The target was 8-oxo-dGTP diphosphatase from a Planctomycetota bacterium: MSVIAVAVVVRHGCVLVGRRAENAPEAAGLDEFPGGKVEAGEAPASAAARECLEESGIAVRIDGLLHRASSVATHGPLEILFFAASALDDREEPLVPFAWIPITELAGRCFPPANARVVELLAQGRS

The starting binder was a nanobody, numbered sequentially along its chain: EVQLVESGGGVVQPGGSLRLSCVASRIDISSTIMAWYRQTPGNQRDWLATIGSNGRTRYADSVKGRFTVSRDNAKNTVYLQMNSLRPEDTALYYCRDGVTGYWGQGTLVTVSS

Predicted complex (target, then binder):
Amino acid sequence: MSVIAVAVVVRHGCVLVGRRAENAPEAAGLDEFPGGKVEAGEAPASAAARECLEESGIAVRIDGLLHRASSVATHGPLEILFFAASALDDREEPLVPFAWIPITELAGRCFPPANARVVELLAQGRS
Amino acid sequence: EVQLVESGGGVVQPGGSLRLSCVASRIDISSTIMAWYRQTPGNQRDWLATIGSNGRTRYADSVKGRFTVSRDNAKNTVYLQMNSLRPEDTALYYCRDGVTGYWGQGTLVTVSS
């Protein structure tokens, strides 16, 4: 079983989004929020902040669990925990491929299916 | 205000080793994540290594097996041990904490034959 922790970082009407590499093994070329596997002995919220720092260079405070997505696959359960997060220094620019994307522009972007509810919540202003 | 001061950079031959230090003030490094990055001219900073509050470490593929991140909580210091250095490791090296948006001054590592 794997637990994936994701940081949904909102700043001034924008959200932190990156584009997966075209040669990625899964979801190539799709947009994603920063995140990754929760390591053994690591709290999921801590993993979301760590992955956000590593992948995007943005230090964040985790504000709480926003959404949980589950999958039942033949090789075991997969769980994705989406955490609402705030940038600690809102003047900082993220590392490529991450960028601050206006929430109003999310409808024109392609996210993996597991992210759909979060994209809807952001678009509705219910974060 | 949190301050991070990197040191230990210098000139070294290919295949050599260096140990970088990052001394923190006004933050307890044992309770936060700490990370190392490097930057070459004309490029963005690249993530290299992270040490979590639980002591677990992670590494970018480009440095895995050659670099080791560690910390000394009594000295409030994070280290990056760099072995088997290559000319492409020439860069300005930075440490970062998971609490503030600070980048330190960095410490320059030059690997040249």
């Amino acid at each position: 079983m794997s637990v994936i922790a994701v940081a949904v970082v909102v700043r001034h009407g924008c959200v932190l989004v990156g584009r997966r590499a075209e040669n990625a093994p899964e979801a190539a070329g799709l947009d994603e929020f920063p995140g990754g596997k929760v390591e053994a002995g690591e709290a999921p919220a801590s993993a979301a902040a760590r992955e956000c720092l590593e992948e995007s260079g943005i230090a964040v405070r985790i504000d709480g669990l926003l959404h949980r997505a589950s999958s039942v696959a033949t090789h075991g359960p997969l769980e994705i925990l989406f955490f609402a997060a705030s940038a600690l220094d809102d003047r900082e620019e993220p590392l490529v491929p991450f960028a601050w994307i206006p929430i109003t522009e999310l409808a024109g972007r392609c996210f993996p299916p597991a992210n759909a509810r979060v994209v809807e919540l952001l678009a509705q202003g219910r974060s | 205000e949190v301050q991070l001061v990197e040191s230990g950079g210098g000139v070294v031959q290919p295949g050599g080793s260096l140990r970088l230090s990052c001394v923190a003030s006004r933050i307890d490094i044992s309770s936060t994540i700490m990370a190392w990055y490097r930057q070459t001219p004309g490029n963005q900073r690249d993530w290299l290594a992270t040490i979590g509050s639980n002591g677990r470490t992670r590494y970018a593929d480009s440095v895995k097996g050659r670099f080791t991140v560690s910390r000394d909580n009594a000295k409030n210091t994070v280290y990056l041990q760099m072995n088997s250095l290559r000319p492409e490791d020439t860069a300005l090296y930075y440490c970062r904490d998971g609490v503030t948006g600070y980048w330190g001054q960095g410490t320059l590592v030059t690997v040249s034959s």

The site comprised the target's helical residues S46, R50, E51, L53 and E54, with loops carrying E39 to E42, G57, A59, L88, D89, E92, L95 and V96. The binder met it with all three CDRs and with framework residues Y37, Q44, W47 and W103. All structures and effects came from computation, with outcomes judged by interface scores, and none was measured experimentally.

The first candidate combined T50R and R58K in CDR2. Binder T50 lay against target R50 and hydrogen-bonded to E54, while binder R58 formed salt bridges with target E39, E51 and E54 and rested beside the like-charged R50. The candidate was far inferior by the score and could not be placed reliably. Lysine may not have matched arginine's spread of hydrogen bonds, or the new arginine may have been repelled by target R50.

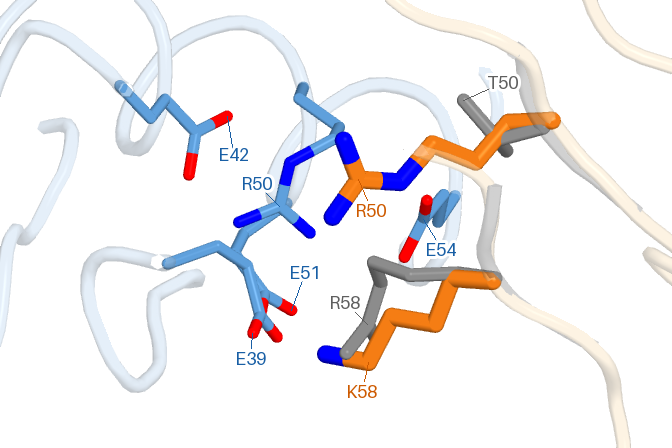
R58K and T50R are overlaid on the earlier pose near target E39, R50, E51 and E54, with old side chains gray, new ones orange and target residues blue. The close-ups each come from a single predicted structure, whose polar contacts are dashed; the text follows the consensus of the predictions, so the two can differ.

The next candidate carried S53T and R58N in CDR2 and V99T in CDR3. S53 had no steady contact, R58 held its salt bridges, and V99 grazed target L88. It was predicted to bind worse, and its pose was uncertain. A short, neutral asparagine cannot form salt bridges, which made R58N the likeliest cause.

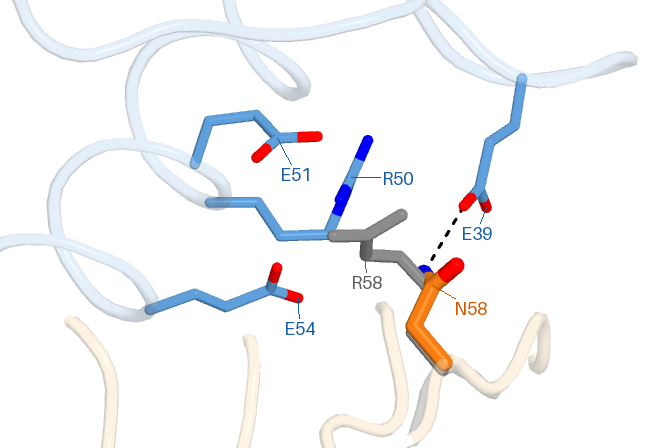
R58N is shown with target E39, R50, E51 and E54.

R58W was then combined with G98R and G101D in CDR3. R58 faced the glutamate cluster, G98 brushed target L53, A59 and L88, and G101 brushed D89 and E92. Predicted binding was much worse, with no dependable pose. Losing the salt bridges, crowding position 98 and placing an aspartate beside acidic residues could each have contributed.

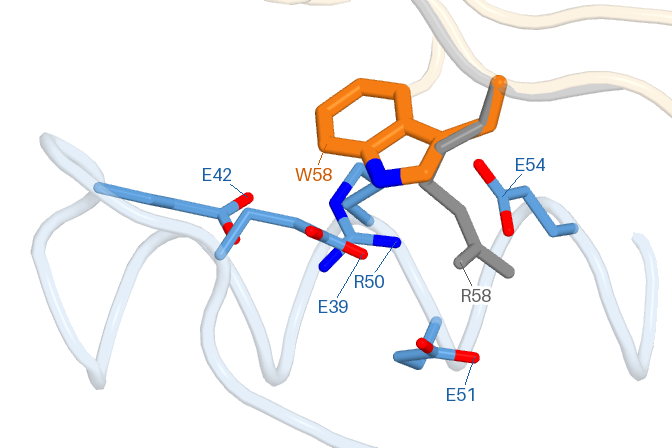
R58W is overlaid on the earlier pose near target E39, R50, E51 and E54.

Another candidate introduced aromatic rings through I33W, R56F and R96F. I33 in CDR1 rested on target R50 and L53, and R56 in CDR2 hydrogen-bonded to the backbone of A40. R96 in CDR3 lay along target L53, hydrogen-bonded to the G57 backbone and formed a salt bridge with E92. By the score, this design was far inferior, and its placement was unresolved. Phenylalanine could replace none of the arginines' polar bonds, although the added bulk may also have mattered.

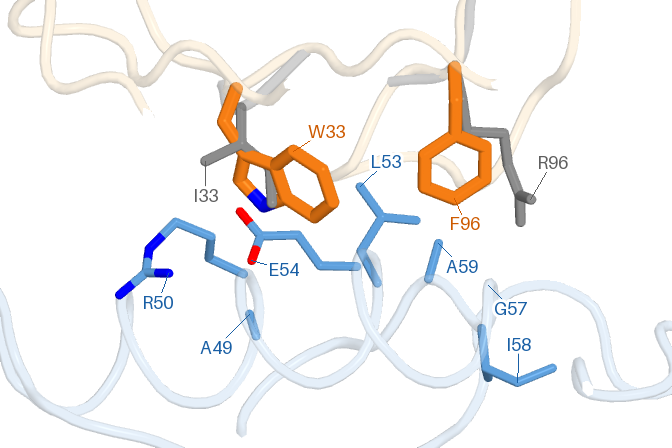
I33W and R96F are overlaid on the earlier pose near target R50, L53, E54 and G57.

T50K, R96F and V99L came next, replacing the threonine bonded to target E54, the arginine bonded to G57 and E92, and the valine near L88. The candidate was predicted to bind much worse. No trustworthy pose emerged, but loss of the R96 bonds and a positive charge beside target R50 were both plausible causes.

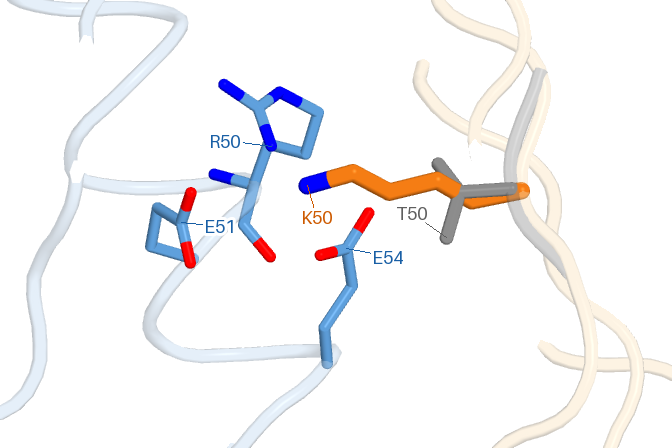
T50K is overlaid on the earlier pose near target R50, E51 and E54.

G101A changed a CDR3 glycine that only skimmed target D89 and E92. It was superior by the score and became the running best. The alanine made firmer contact with both residues, suggesting that its methyl group filled a small gap. It may also have stiffened the loop.

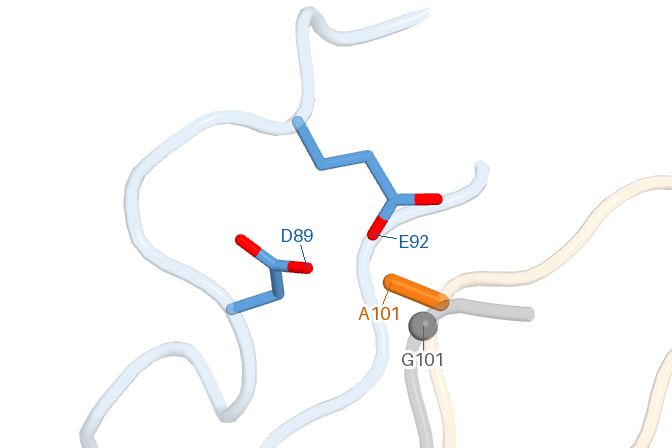
G101A is shown with target D89 and E92.

On that background, I33Y replaced the isoleucine resting on target R50 and L53. Predicted binding fell sharply, and the binder could not be positioned with confidence. The larger ring may have lacked room against the helix in this setting.

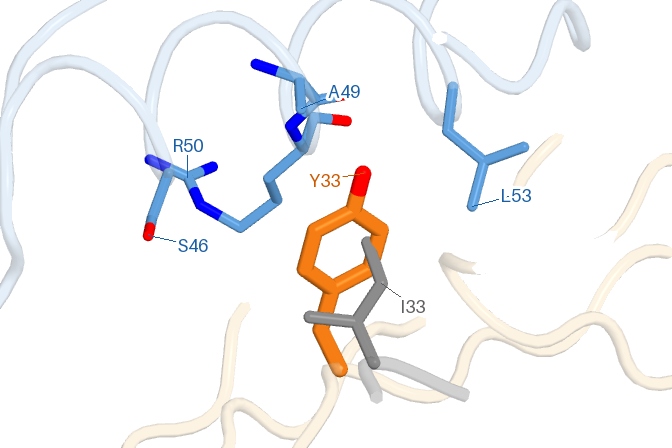
I33Y is shown with target S46, A49, R50 and L53.

N54F altered a CDR2 asparagine that lightly touched target G41. The candidate was far inferior by the score and had no reliable pose. So faint a contact did not explain the loss, though a bulky, nonpolar ring may have suited this loop position poorly.

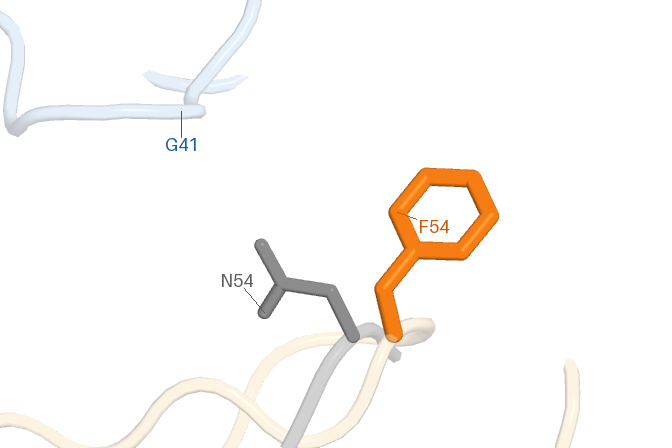
N54F is shown with target G41.

The following candidate combined A35G in CDR1 with R56Q and V99I. In the running best these residues made only glancing contacts: A35 with target L53, R56 with E39, A40 and E42, and V99 with L88. It was predicted to bind much worse, and its pose was unsettled. The contacts gave no clear reason, although glycine might have loosened the strand around position 35.

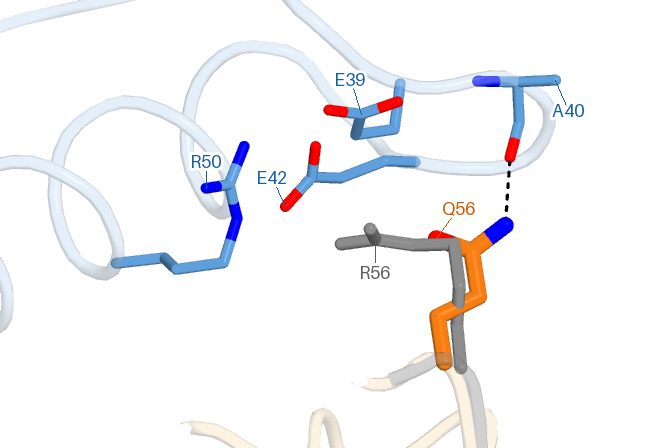
R56Q is shown with target E39, A40, E42 and R50.

T50S and R56L were tried together. T50 touched target R50 and bonded to E54, whereas R56 skimmed E39, A40 and E42. The pair was predicted to bind better and was carried forward. Serine kept the hydrogen bond to E54 but lost the contact with R50, and leucine settled against E39 and E42. Leucine may have covered the glutamates' carbon chains better than a mobile arginine, but neither change was tested alone.

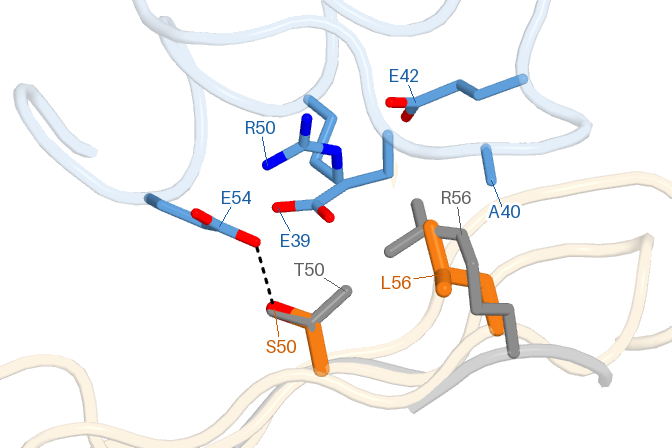
R56L and T50S are shown with target E39, A40, E42, R50 and E54.

I33Y was applied to this new running best, in which I33 contacted only target R50. The result was far inferior by the score. The tyrosine lay against R50 and L53 with no hydrogen bond to the target, so its hydroxyl may have lacked a partner. The added contact did not itself account for the drop.

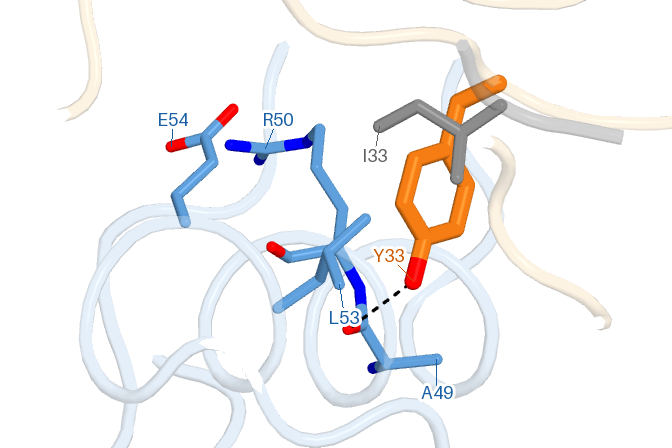
I33Y is shown with target A49, R50, L53 and E54.

V99S replaced a valine that brushed target A59 and L88. This candidate was superior by the score and became the running best. Serine merely grazed L88, so no new contact explained the gain. A small polar residue may have suited the edge of the interface.

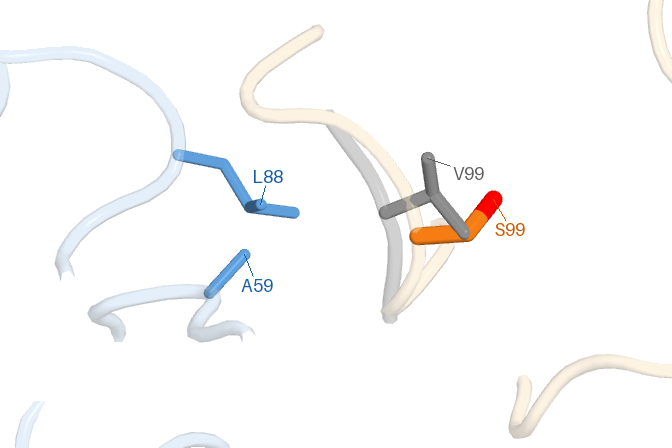
V99S is shown with target A59 and L88.

I33Y, S50T and S53P were then combined. I33 rested on target R50, S50 touched and hydrogen-bonded to E54, and S53 had no lasting contact. The candidate was predicted to bind better, and all three changes were kept. Y33 now hydrogen-bonded to target E42 and lay against S46 and R50, while T50 regained contact with R50 and kept the E54 bond. P53 stayed clear of the target but may have shaped CDR2 so that the tyrosine could reach a partner. Restoring threonine was unlikely to be the whole explanation, since T50 was also present when I33Y was first tried.

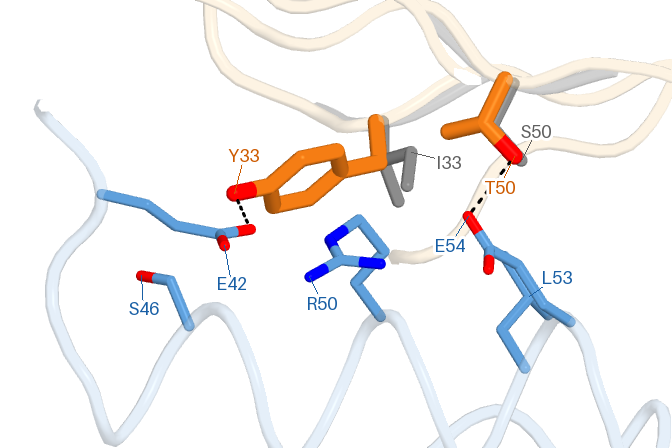
I33Y and S50T are shown with target E42, S46, R50, L53 and E54.

R58W alone replaced the arginine that lay against target E39 and R50 and formed salt bridges with E39, E51 and E54. Predicted binding was much worse. Tryptophan touched E39, E42 and R50, but the salt bridges disappeared, and binder L56 lost its contact with E39. A broad ring apparently could not make up for charge pairing in this acidic patch.

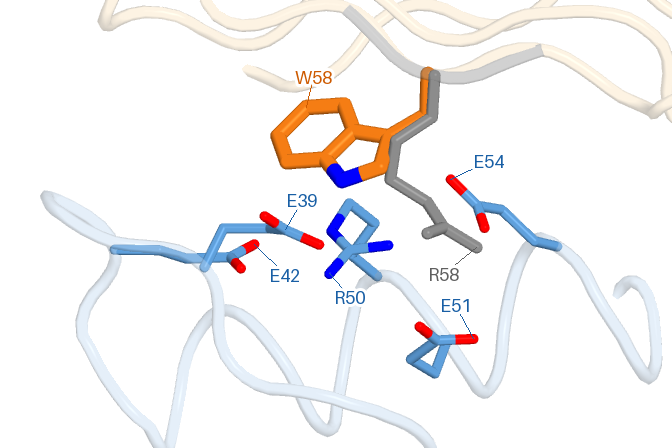
R58W is shown with target E39, E42, R50, E51 and E54.

N54Q lengthened the side chain that grazed target G41. The score was essentially unchanged, and the running best kept N54. Glutamine touched G41 just as lightly, consistent with a peripheral position that tolerated a similar polar group.

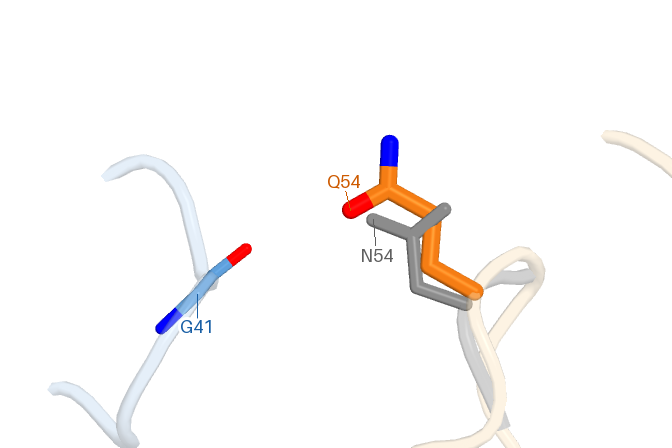
N54Q is shown with target G41.

R96G removed the side chain that lay along target L53 and bonded to the G57 backbone and E92. The candidate was far inferior by the score, with no credible pose. Glycine could supply none of these interactions and may also have made CDR3 more flexible.

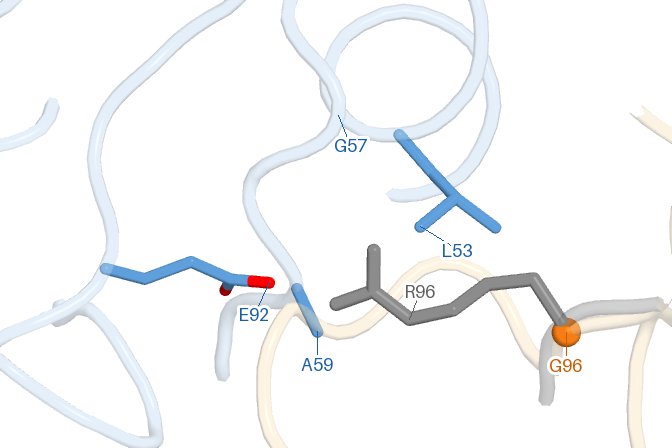
R96G is overlaid on the earlier pose near target L53, G57, A59 and E92.

The overall best was the candidate produced by I33Y, S50T and S53P, which differed from the start by I33Y, S53P, R56L, V99S and G101A. It was far superior to the start by the score, and its interface was predicted with confidence.

Its sequence was: EVQLVESGGGVVQPGGSLRLSCVASRIDISSTYMAWYRQTPGNQRDWLATIGPNGLTRYADSVKGRFTVSRDNAKNTVYLQMNSLRPEDTALYYCRDGSTAYWGQGTLVTVSS

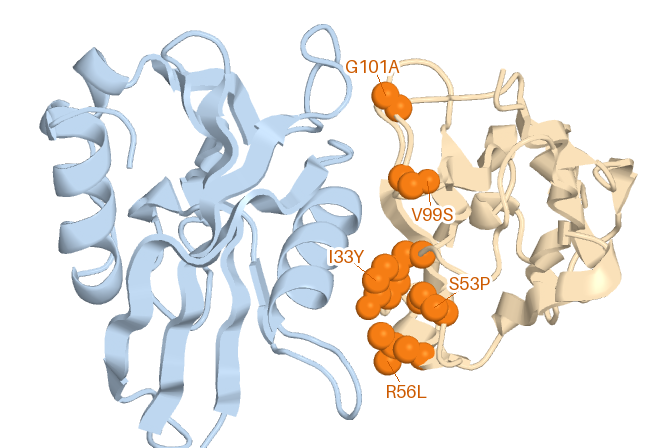
The final complex is shown with the target pale blue, the binder pale orange and the side chains that differ from the start as orange spheres.

Against this target, the predictions favored two binder arginines as anchors: R58 among target E39, E51 and E54, and R96 reaching across L53 to G57 and E92. Every candidate that replaced either was inferior. The framework supplied further contacts that no change tested, with Y37 bonded to the target L53 backbone, Q44 at L95 and V96, W47 against E54 and W103 bonded to E92.

Around these anchors, the predictions favored a small hydroxyl side chain at binder position 50 for target E54, leucine at 56 against E39, serine at 99, and alanine at 101 beside D89. Tyrosine at 33 was favored only in the design that also had T50 and P53, where it reached target E42. They argued against that tyrosine as a lone change, against phenylalanine in place of an amide at 54 and, less certainly because other changes came with them, against long positive side chains at 50.